# A nanobody against a type III pantothenate kinase

The target, a type III pantothenate kinase from Sphaerobacteraceae: MLLVLDVSNRQTAVALFDADRSGPWWISTDPNRTADEVGLLLETLLRHRGVDPTRLRGAVLGSVVPALTRTVSQACARYLGLEPLVVGPGVRTGVRVRTDNPREVGPDRIANALAAFRRYGGPAVVVDFSSTTTFDAVSAQGDYLGSAIAPGLDMASGALAQRAAQLREVELLRPERVIGRNTVAAIQSGLVFGFAALVDGIAERMKSELGGGRVIATGPDVGPVQAEARSIDVVDPMLTLDGLHLIWELNAGEGSSR

The starting binder, a 123-residue nanobody: QVKLEESGGGSVQAGGSLRLSCAASGHFSSNAIMGWFRQVPGKEREGVARILLSEGRAWYADSVRDRFTISQDNAKNTVYLQMNSLKLEDTAIYYCTLQPLGRSVVGGYPDVWGQGTQVTVSS

The site centers on the end of a target helix, Ala77 to Leu80, and the loop that follows, Gly81 to Glu83. The nanobody's CDR2 meets the helix end and nearby target Glu43 and Pro53, while CDR3 runs past Glu83 toward the target's C-terminus. Numbering is sequential along each chain and follows no antibody scheme.

All structures and binding changes here are a model's predictions, not experimental observations. Each mutant is built on the working design, the best so far, and replaces it only by doing better.

## 1. p.Gln99Tyr

Binder Gln99, in CDR3, lies against target Glu83 and hydrogen-bonds to its backbone. With tyrosine here, the nanobody is far less likely to bind, by the model, and cannot be placed reliably. A rigid ring probably cannot reproduce the bond made by the slender amide.

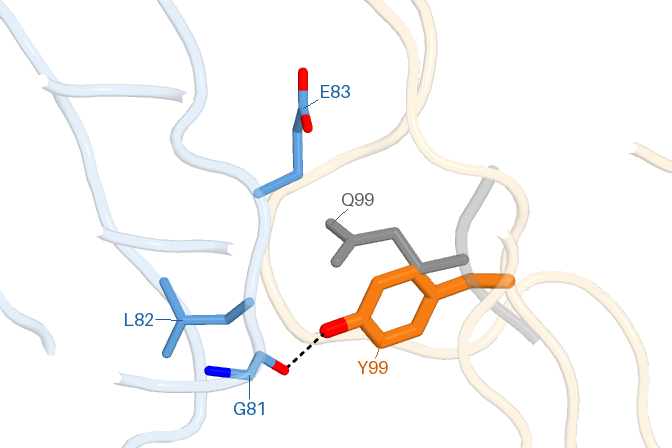
The p.Gln99Tyr substitution, with the old side chain gray, the new one orange and target Gly81, Leu82 and Glu83 blue. Each close-up shows one of several predicted models, with close polar atoms joined by dashes; the text follows the consensus of the predictions, so the two can differ.

## 2. p.Arg57Gly + p.Gly102Lys

Binder Arg57, in CDR2, forms a salt bridge with target Glu43 and bonds to the backbone of Arg78. Binder Gly102 bonds through its own backbone to target Glu83. The model finds this mutant much less likely to bind and gives it no dependable position. Losing the arginine's two anchors could explain that, as could crowding by the lysine.

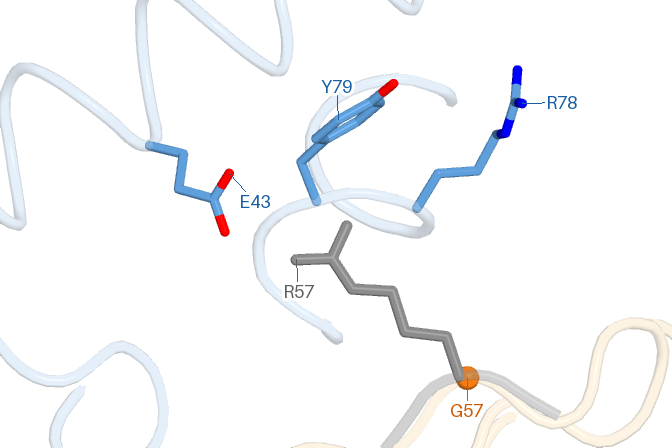
The p.Arg57Gly substitution, overlaid on the working design's pose near target Glu43, Arg78 and Tyr79.

## 3. p.Val106Asp

Binder Val106, in CDR3, rests on target Ala252. Aspartate makes binding far less likely in the model, and the arrangement of the complex becomes uncertain. The cost may lie in bringing a charge, which prefers water, to a nonpolar spot.

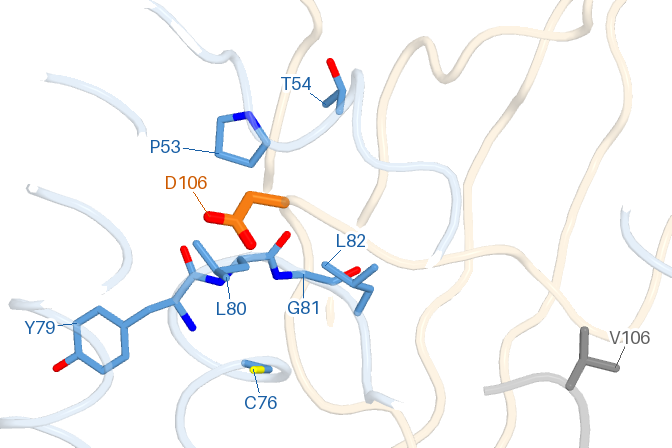
The p.Val106Asp substitution, overlaid on the working design's pose, with target residues including Pro53, Tyr79 and Leu82.

## 4. p.Arg50Phe + p.Leu101Ile

Binder Arg50 hydrogen-bonds to the backbone of target Pro53, Leu56 and Gly81, and binder Leu101 sits against target Ala77 and Glu83. The predicted likelihood of binding drops sharply, with no trustworthy pose. Phenylalanine cannot supply arginine's hydrogen bonds, although isoleucine's different branching may also contribute.

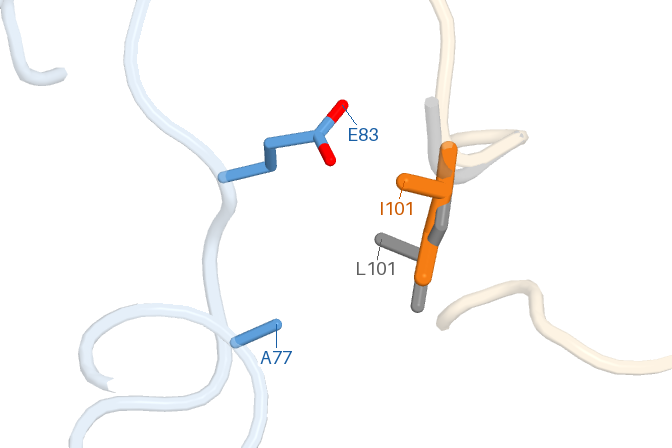
The p.Leu101Ile substitution, overlaid on the working design's pose beside target Ala77 and Glu83.

## 5. p.Leu101Val

Here binder Leu101, which spans target Ala77 and Glu83, is shortened on its own. By the model, the mutant is less likely to bind. Valine still reaches Ala77 but loses Glu83, and the rest of CDR3 trades contacts near the target's C-terminus. Leucine's length and shape seem to suit this gap.

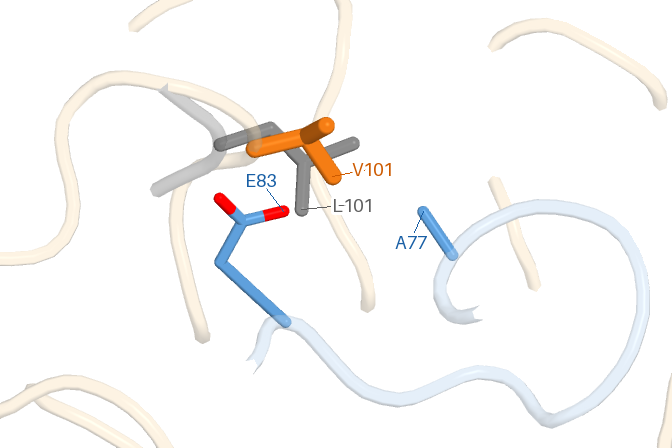
The p.Leu101Val substitution beside target Ala77 and Glu83.

## 6. p.Leu101Lys + p.Ser104Asn

Binder Leu101 lies against target Ala77 and Glu83, while binder Ser104 only grazes Glu83. This pair is much less likely to bind, according to the model, which settles on no clear placement. Lysine might seem a good partner for the glutamate, but it also brings charge beside nonpolar Ala77. The asparagine's share is unknown.

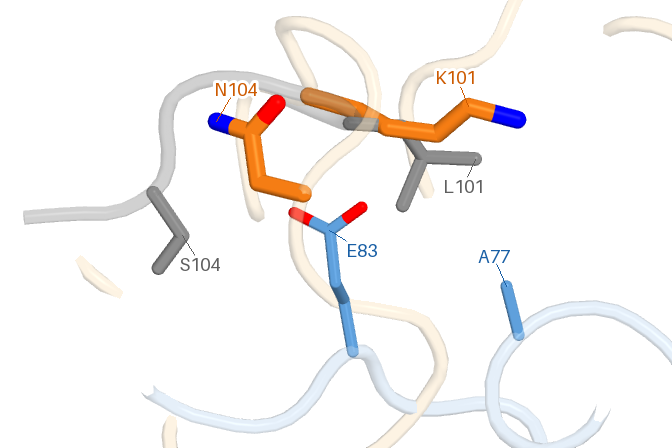
The p.Leu101Lys + p.Ser104Asn pair, overlaid on the working design's pose near target Ala77 and Glu83.

## 7. p.Val106Pro + p.Pro110Gly

Binder Val106 touches target Ala252, and binder Pro110 has no lasting contact with the target. The model rates the mutant more likely to bind, and it becomes the working design.

Neither new residue holds a steady contact. Binder Tyr109 gains one with target Leu85, while binder Gly107 loses its bond to target Trp248 and binder Arg45 leaves target Arg258. Proline restricts a backbone and glycine frees it, so together they may reshape CDR3 favorably. Evidently the Ala252 contact is dispensable, which suggests that the earlier aspartate hurts through its own chemistry.

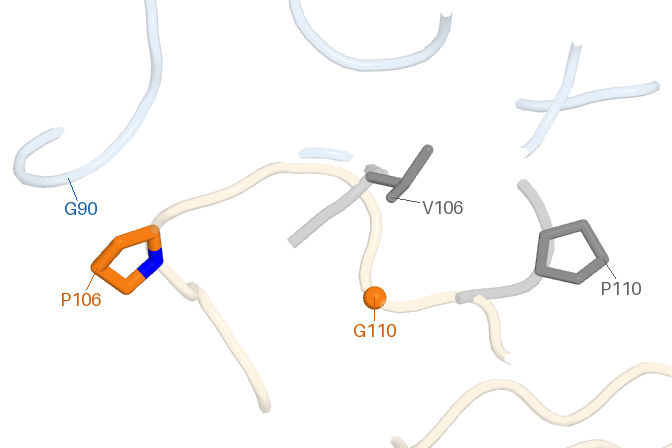
The p.Val106Pro + p.Pro110Gly pair, with the old binder overlaid on the new pose and target Gly90 drawn.

## 8. p.Arg50Tyr + p.Tyr109Leu

Binder Arg50 now bonds to the backbone of target Pro53, Leu56, Leu80 and Gly81. Binder Tyr109 bonds to the backbone of target Ala59 and Glu83 and leans on Pro84 and Leu85. Binding becomes far less likely, by the model, and the pose is unresolved. Both substitutions probably cost hydrogen bonds: a single hydroxyl cannot match a guanidinium group, and leucine's side chain offers none.

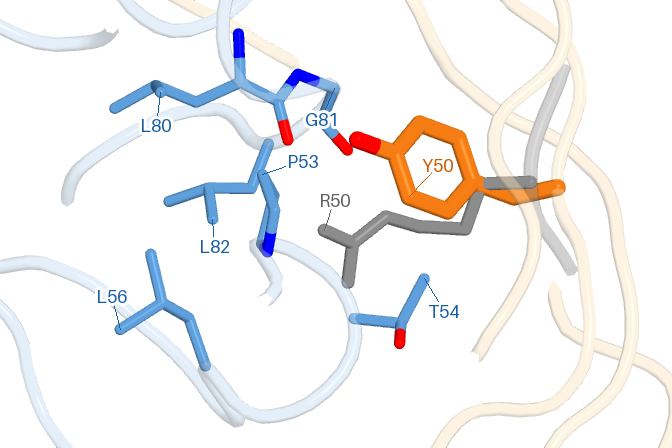
The p.Arg50Tyr substitution, overlaid on the working design's pose near target Pro53, Leu56, Leu80 and Gly81.

## 9. p.Gly102Arg

Binder Gly102 makes a backbone hydrogen bond to target Glu83. Arginine alone leaves the nanobody much less likely to bind in the model, with no convincing placement. The nearby acid does not rescue it, perhaps because this stretch of CDR3 needs glycine's small size or backbone freedom.

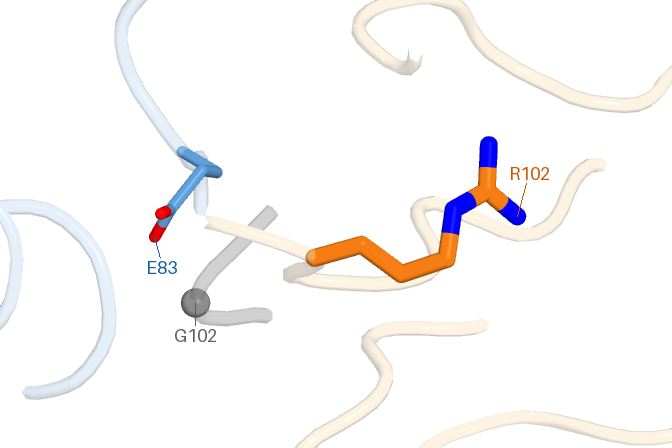
The p.Gly102Arg substitution, overlaid on the working design's pose beside target Glu83.

## 10. p.Arg103Trp + p.Tyr109Phe

Binder Arg103 just brushes target Glu83, while binder Tyr109 bonds to the backbone of target Ala59 and Glu83. The model puts the chance of binding far lower and cannot locate the nanobody with confidence. Phenylalanine keeps the ring but lacks the bonding hydroxyl, and tryptophan adds rigid bulk next to Gly102. Either could be responsible.

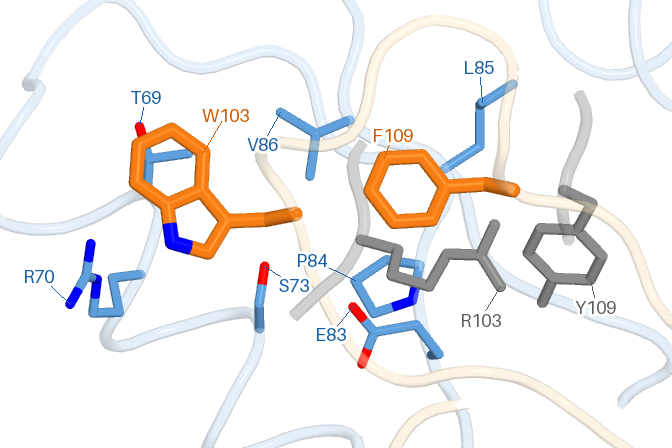
The p.Arg103Trp + p.Tyr109Phe pair among target residues including Arg70, Glu83, Pro84 and Leu85.

## 11. p.Arg103Gln + p.Asp111Arg

Binder Arg103 has only its glancing contact with target Glu83, and binder Asp111 has no regular partner on the target. This mutant is more likely to bind, by the model, and both substitutions join the working design.

Binder Arg111 reaches the backbone of target Arg57 with a hydrogen bond, and binder Arg50 gains contact with target Leu82. Binder Gln103 makes no steady contact. The new bond is a plausible source of the gain, though moving positive charge along the loop may matter too.

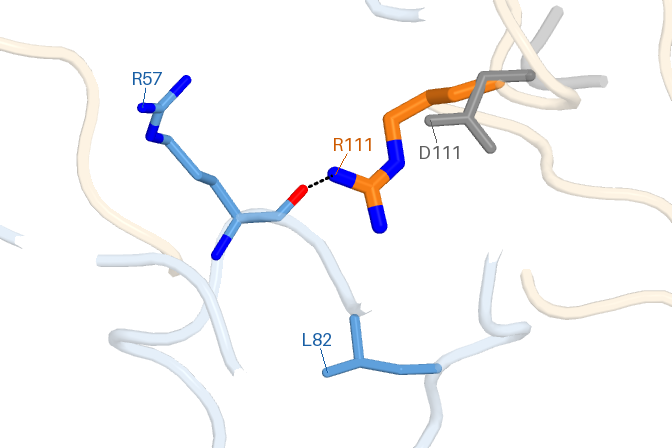
The p.Asp111Arg substitution near target Arg57 and Leu82.

## 12. p.Ile33Pro + p.Leu52Asn

Binder Ile33, in CDR1, covers target Ala77, Gly81 and Leu82, and binder Leu52, in CDR2, lies against target Arg78. Predicted binding is much less likely, and no reliable complex emerges. The pair probably strips nonpolar cover from the helix end, and proline may also distort the nanobody's backbone.

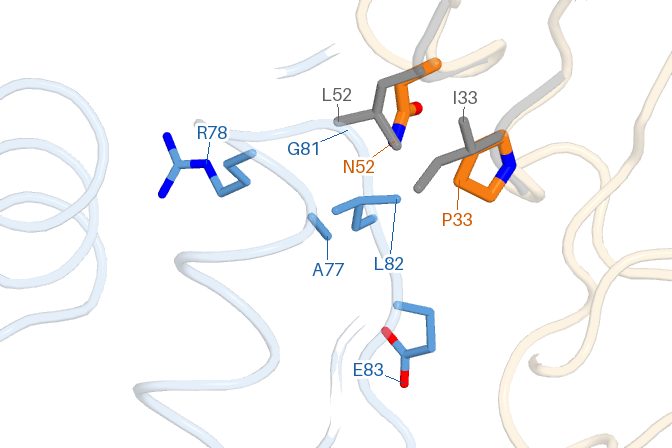
The p.Ile33Pro + p.Leu52Asn pair, overlaid on the working design's pose near target Ala77, Arg78, Gly81 and Leu82.

## 13. p.Arg50Gly + p.Trp59Tyr

Binder Arg50 holds its network of bonds to the target backbone. Binder Trp59 spreads over target Pro53 and Arg78 to Gly81, bonding to the backbone of Tyr79. The model judges the mutant far less likely to bind and leaves its position in doubt. Glycine erases the network and tyrosine offers a smaller ring, so the center of the interface is probably hollowed out.

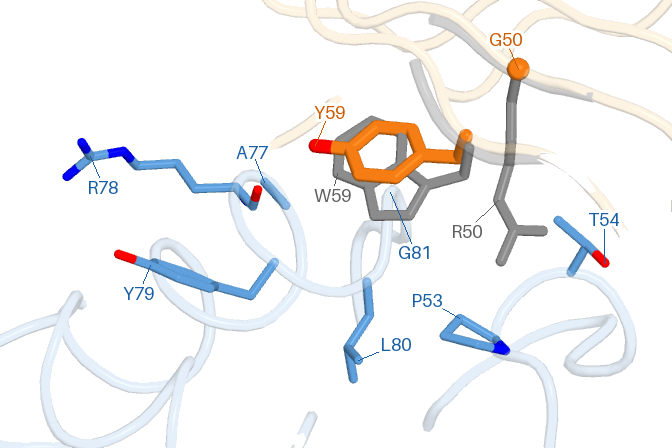
The p.Arg50Gly + p.Trp59Tyr pair, overlaid on the working design's pose near target Pro53 and Ala77 to Gly81.

## 14. p.Ile33Asn + p.Tyr109His

Binder Ile33 covers target Ala77, Gly81 and Leu82. Binder Tyr109 bonds to the backbone of target Ala59, Glu83 and Asn251 and touches Leu85 and Trp248. Together, the substitutions make binding much less likely, by the model.

The nanobody shifts. Its Asn33 bonds to the backbone of target Gly81, but its His109 only skims target Glu83 and Leu85. Binder Arg50 loses its bonds to target Pro53 and Leu56, and binder Leu52 leaves target Arg78. New polar contacts, including a salt bridge from binder Glu44 to target Arg57, apparently cannot repay those losses.

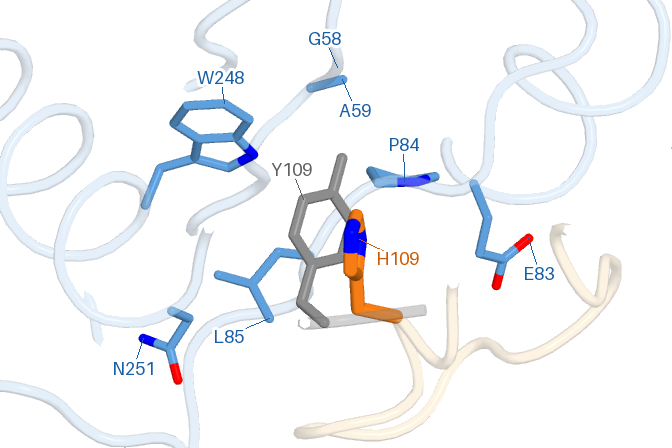
The p.Tyr109His substitution among target residues including Ala59, Glu83, Leu85, Trp248 and Asn251.

## 15. p.Ser104Gly

Binder Ser104 has no persistent target contact in the working design. With glycine, the model finds the nanobody more likely to bind, and the substitution is carried forward.

The pose changes, bringing Gly104 lightly against target Thr69, Arg70, Ser73 and Val86. Binder Pro106 now settles on target Val86, Gly88 and Pro89, while binder Tyr109 gives up Leu85, Trp248 and its bond to Glu83 on the target. Removing the side chain probably lets the loop turn closer to the surface and deliver its proline to a nonpolar patch.

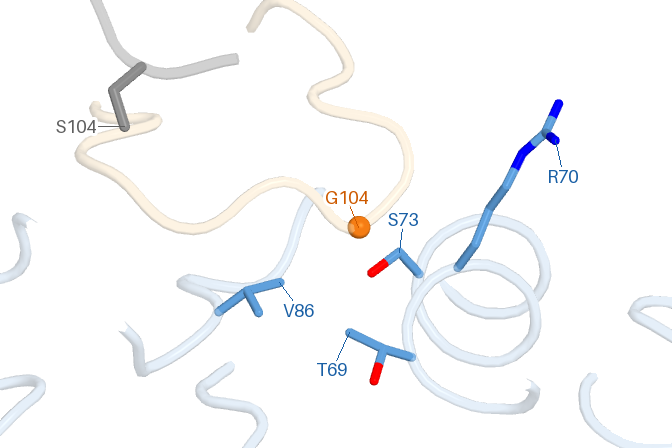
The p.Ser104Gly substitution, with the old binder overlaid on the new pose near target Thr69, Arg70, Ser73 and Val86.

## 16. p.Gly102Arg + p.Gly104Val

Binder Gly102 bonds to target Glu83, and binder Gly104 skims target Thr69, Arg70, Ser73 and Val86. The modelled likelihood of binding falls steeply.

Binder Arg102 keeps the backbone bond but presses against target Arg70, a like charge. Binder Val104 only grazes target Gly90, and Pro106 leaves its patch. Repulsion and a displaced loop may both count, though Arg102 has already fared badly without the valine.

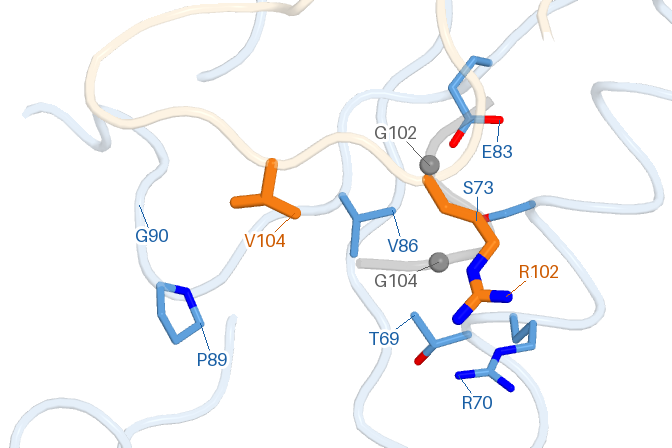
The p.Gly102Arg + p.Gly104Val pair among target residues including Arg70, Glu83, Val86, Pro89 and Gly90.

## 17. p.Trp59Arg + p.Gly102Tyr

Binder Trp59 covers target Arg78 to Gly81 and bonds to the backbone of Tyr79, while binder Gly102 bonds to target Glu83. By the model, this mutant is far less likely to bind.

Binder Arg59 keeps the Tyr79 bond and forms a salt bridge with target Glu43, but binder Arg57 loses that same bridge, and the tryptophan's broad cover is gone. Binder Tyr102 lies against target Thr69, Arg70, Ser73 and Val86 without the Glu83 bond. The new contacts seem to come at the expense of better ones.

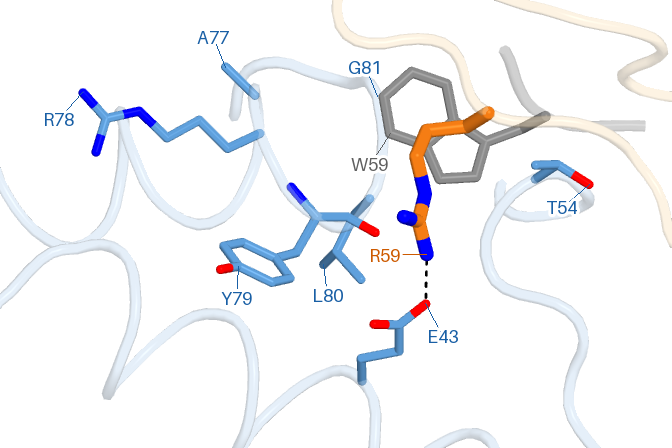
The p.Trp59Arg substitution near target Glu43 and Ala77 to Gly81.

## What this target wants

The best design is mutant 15, which carries p.Arg103Gln + p.Ser104Gly + p.Val106Pro + p.Pro110Gly + p.Asp111Arg. The model places it confidently and finds it far more likely to bind than the starting nanobody.

Its sequence: QVKLEESGGGSVQAGGSLRLSCAASGHFSSNAIMGWFRQVPGKEREGVARILLSEGRAWYADSVRDRFTISQDNAKNTVYLQMNSLKLEDTAIYYCTLQPLGQGVPGGYGRVWGQGTQVTVSS

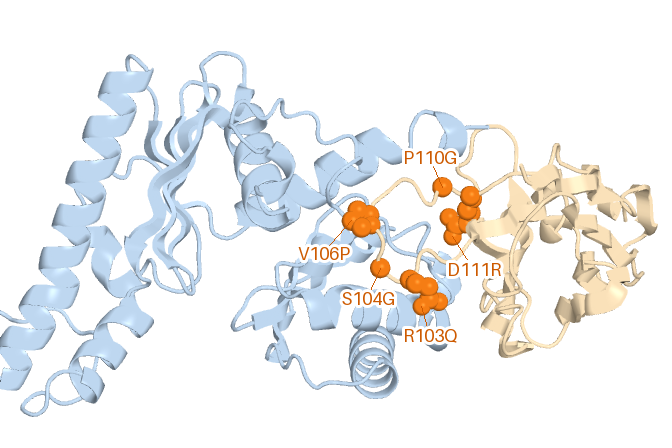
The final complex, with the target pale blue, the binder pale orange and side chains that differ from the start as orange spheres.

The predictions favor a binder that grips the exposed backbone at the target's helix end and following loop, using Arg50, Trp59, Gln99 and Gly102. Around these, binder Ile33, Leu52 and Leu101 supply nonpolar cover, and binder Glu55 and Arg57 pair with target Arg78 and Glu43, respectively. Of these positions, only 99, 101 and 102 are tested singly, so the case for the others rests on contacts and paired substitutions.

The predicted gains all come from CDR3 positions that start with little contact. Glycine at 104 helps on its own and brings Pro106 onto target Val86, Gly88 and Pro89. Pro106 with Gly110, and Gln103 with Arg111, are favored as pairs. In the final complex, binder Gln103 bonds to target Gln74 and binder Arg111 to the backbone of target Arg57.

The predictions argue against large side chains at binder position 102, tyrosine at 99, a shorter residue at 101 and aspartate at 106. Every mutant that replaces Arg50, Trp59 or Tyr109 also fares badly, always alongside a second substitution. A new salt bridge or hydrogen bond does not appear to be worth disturbing the central grip.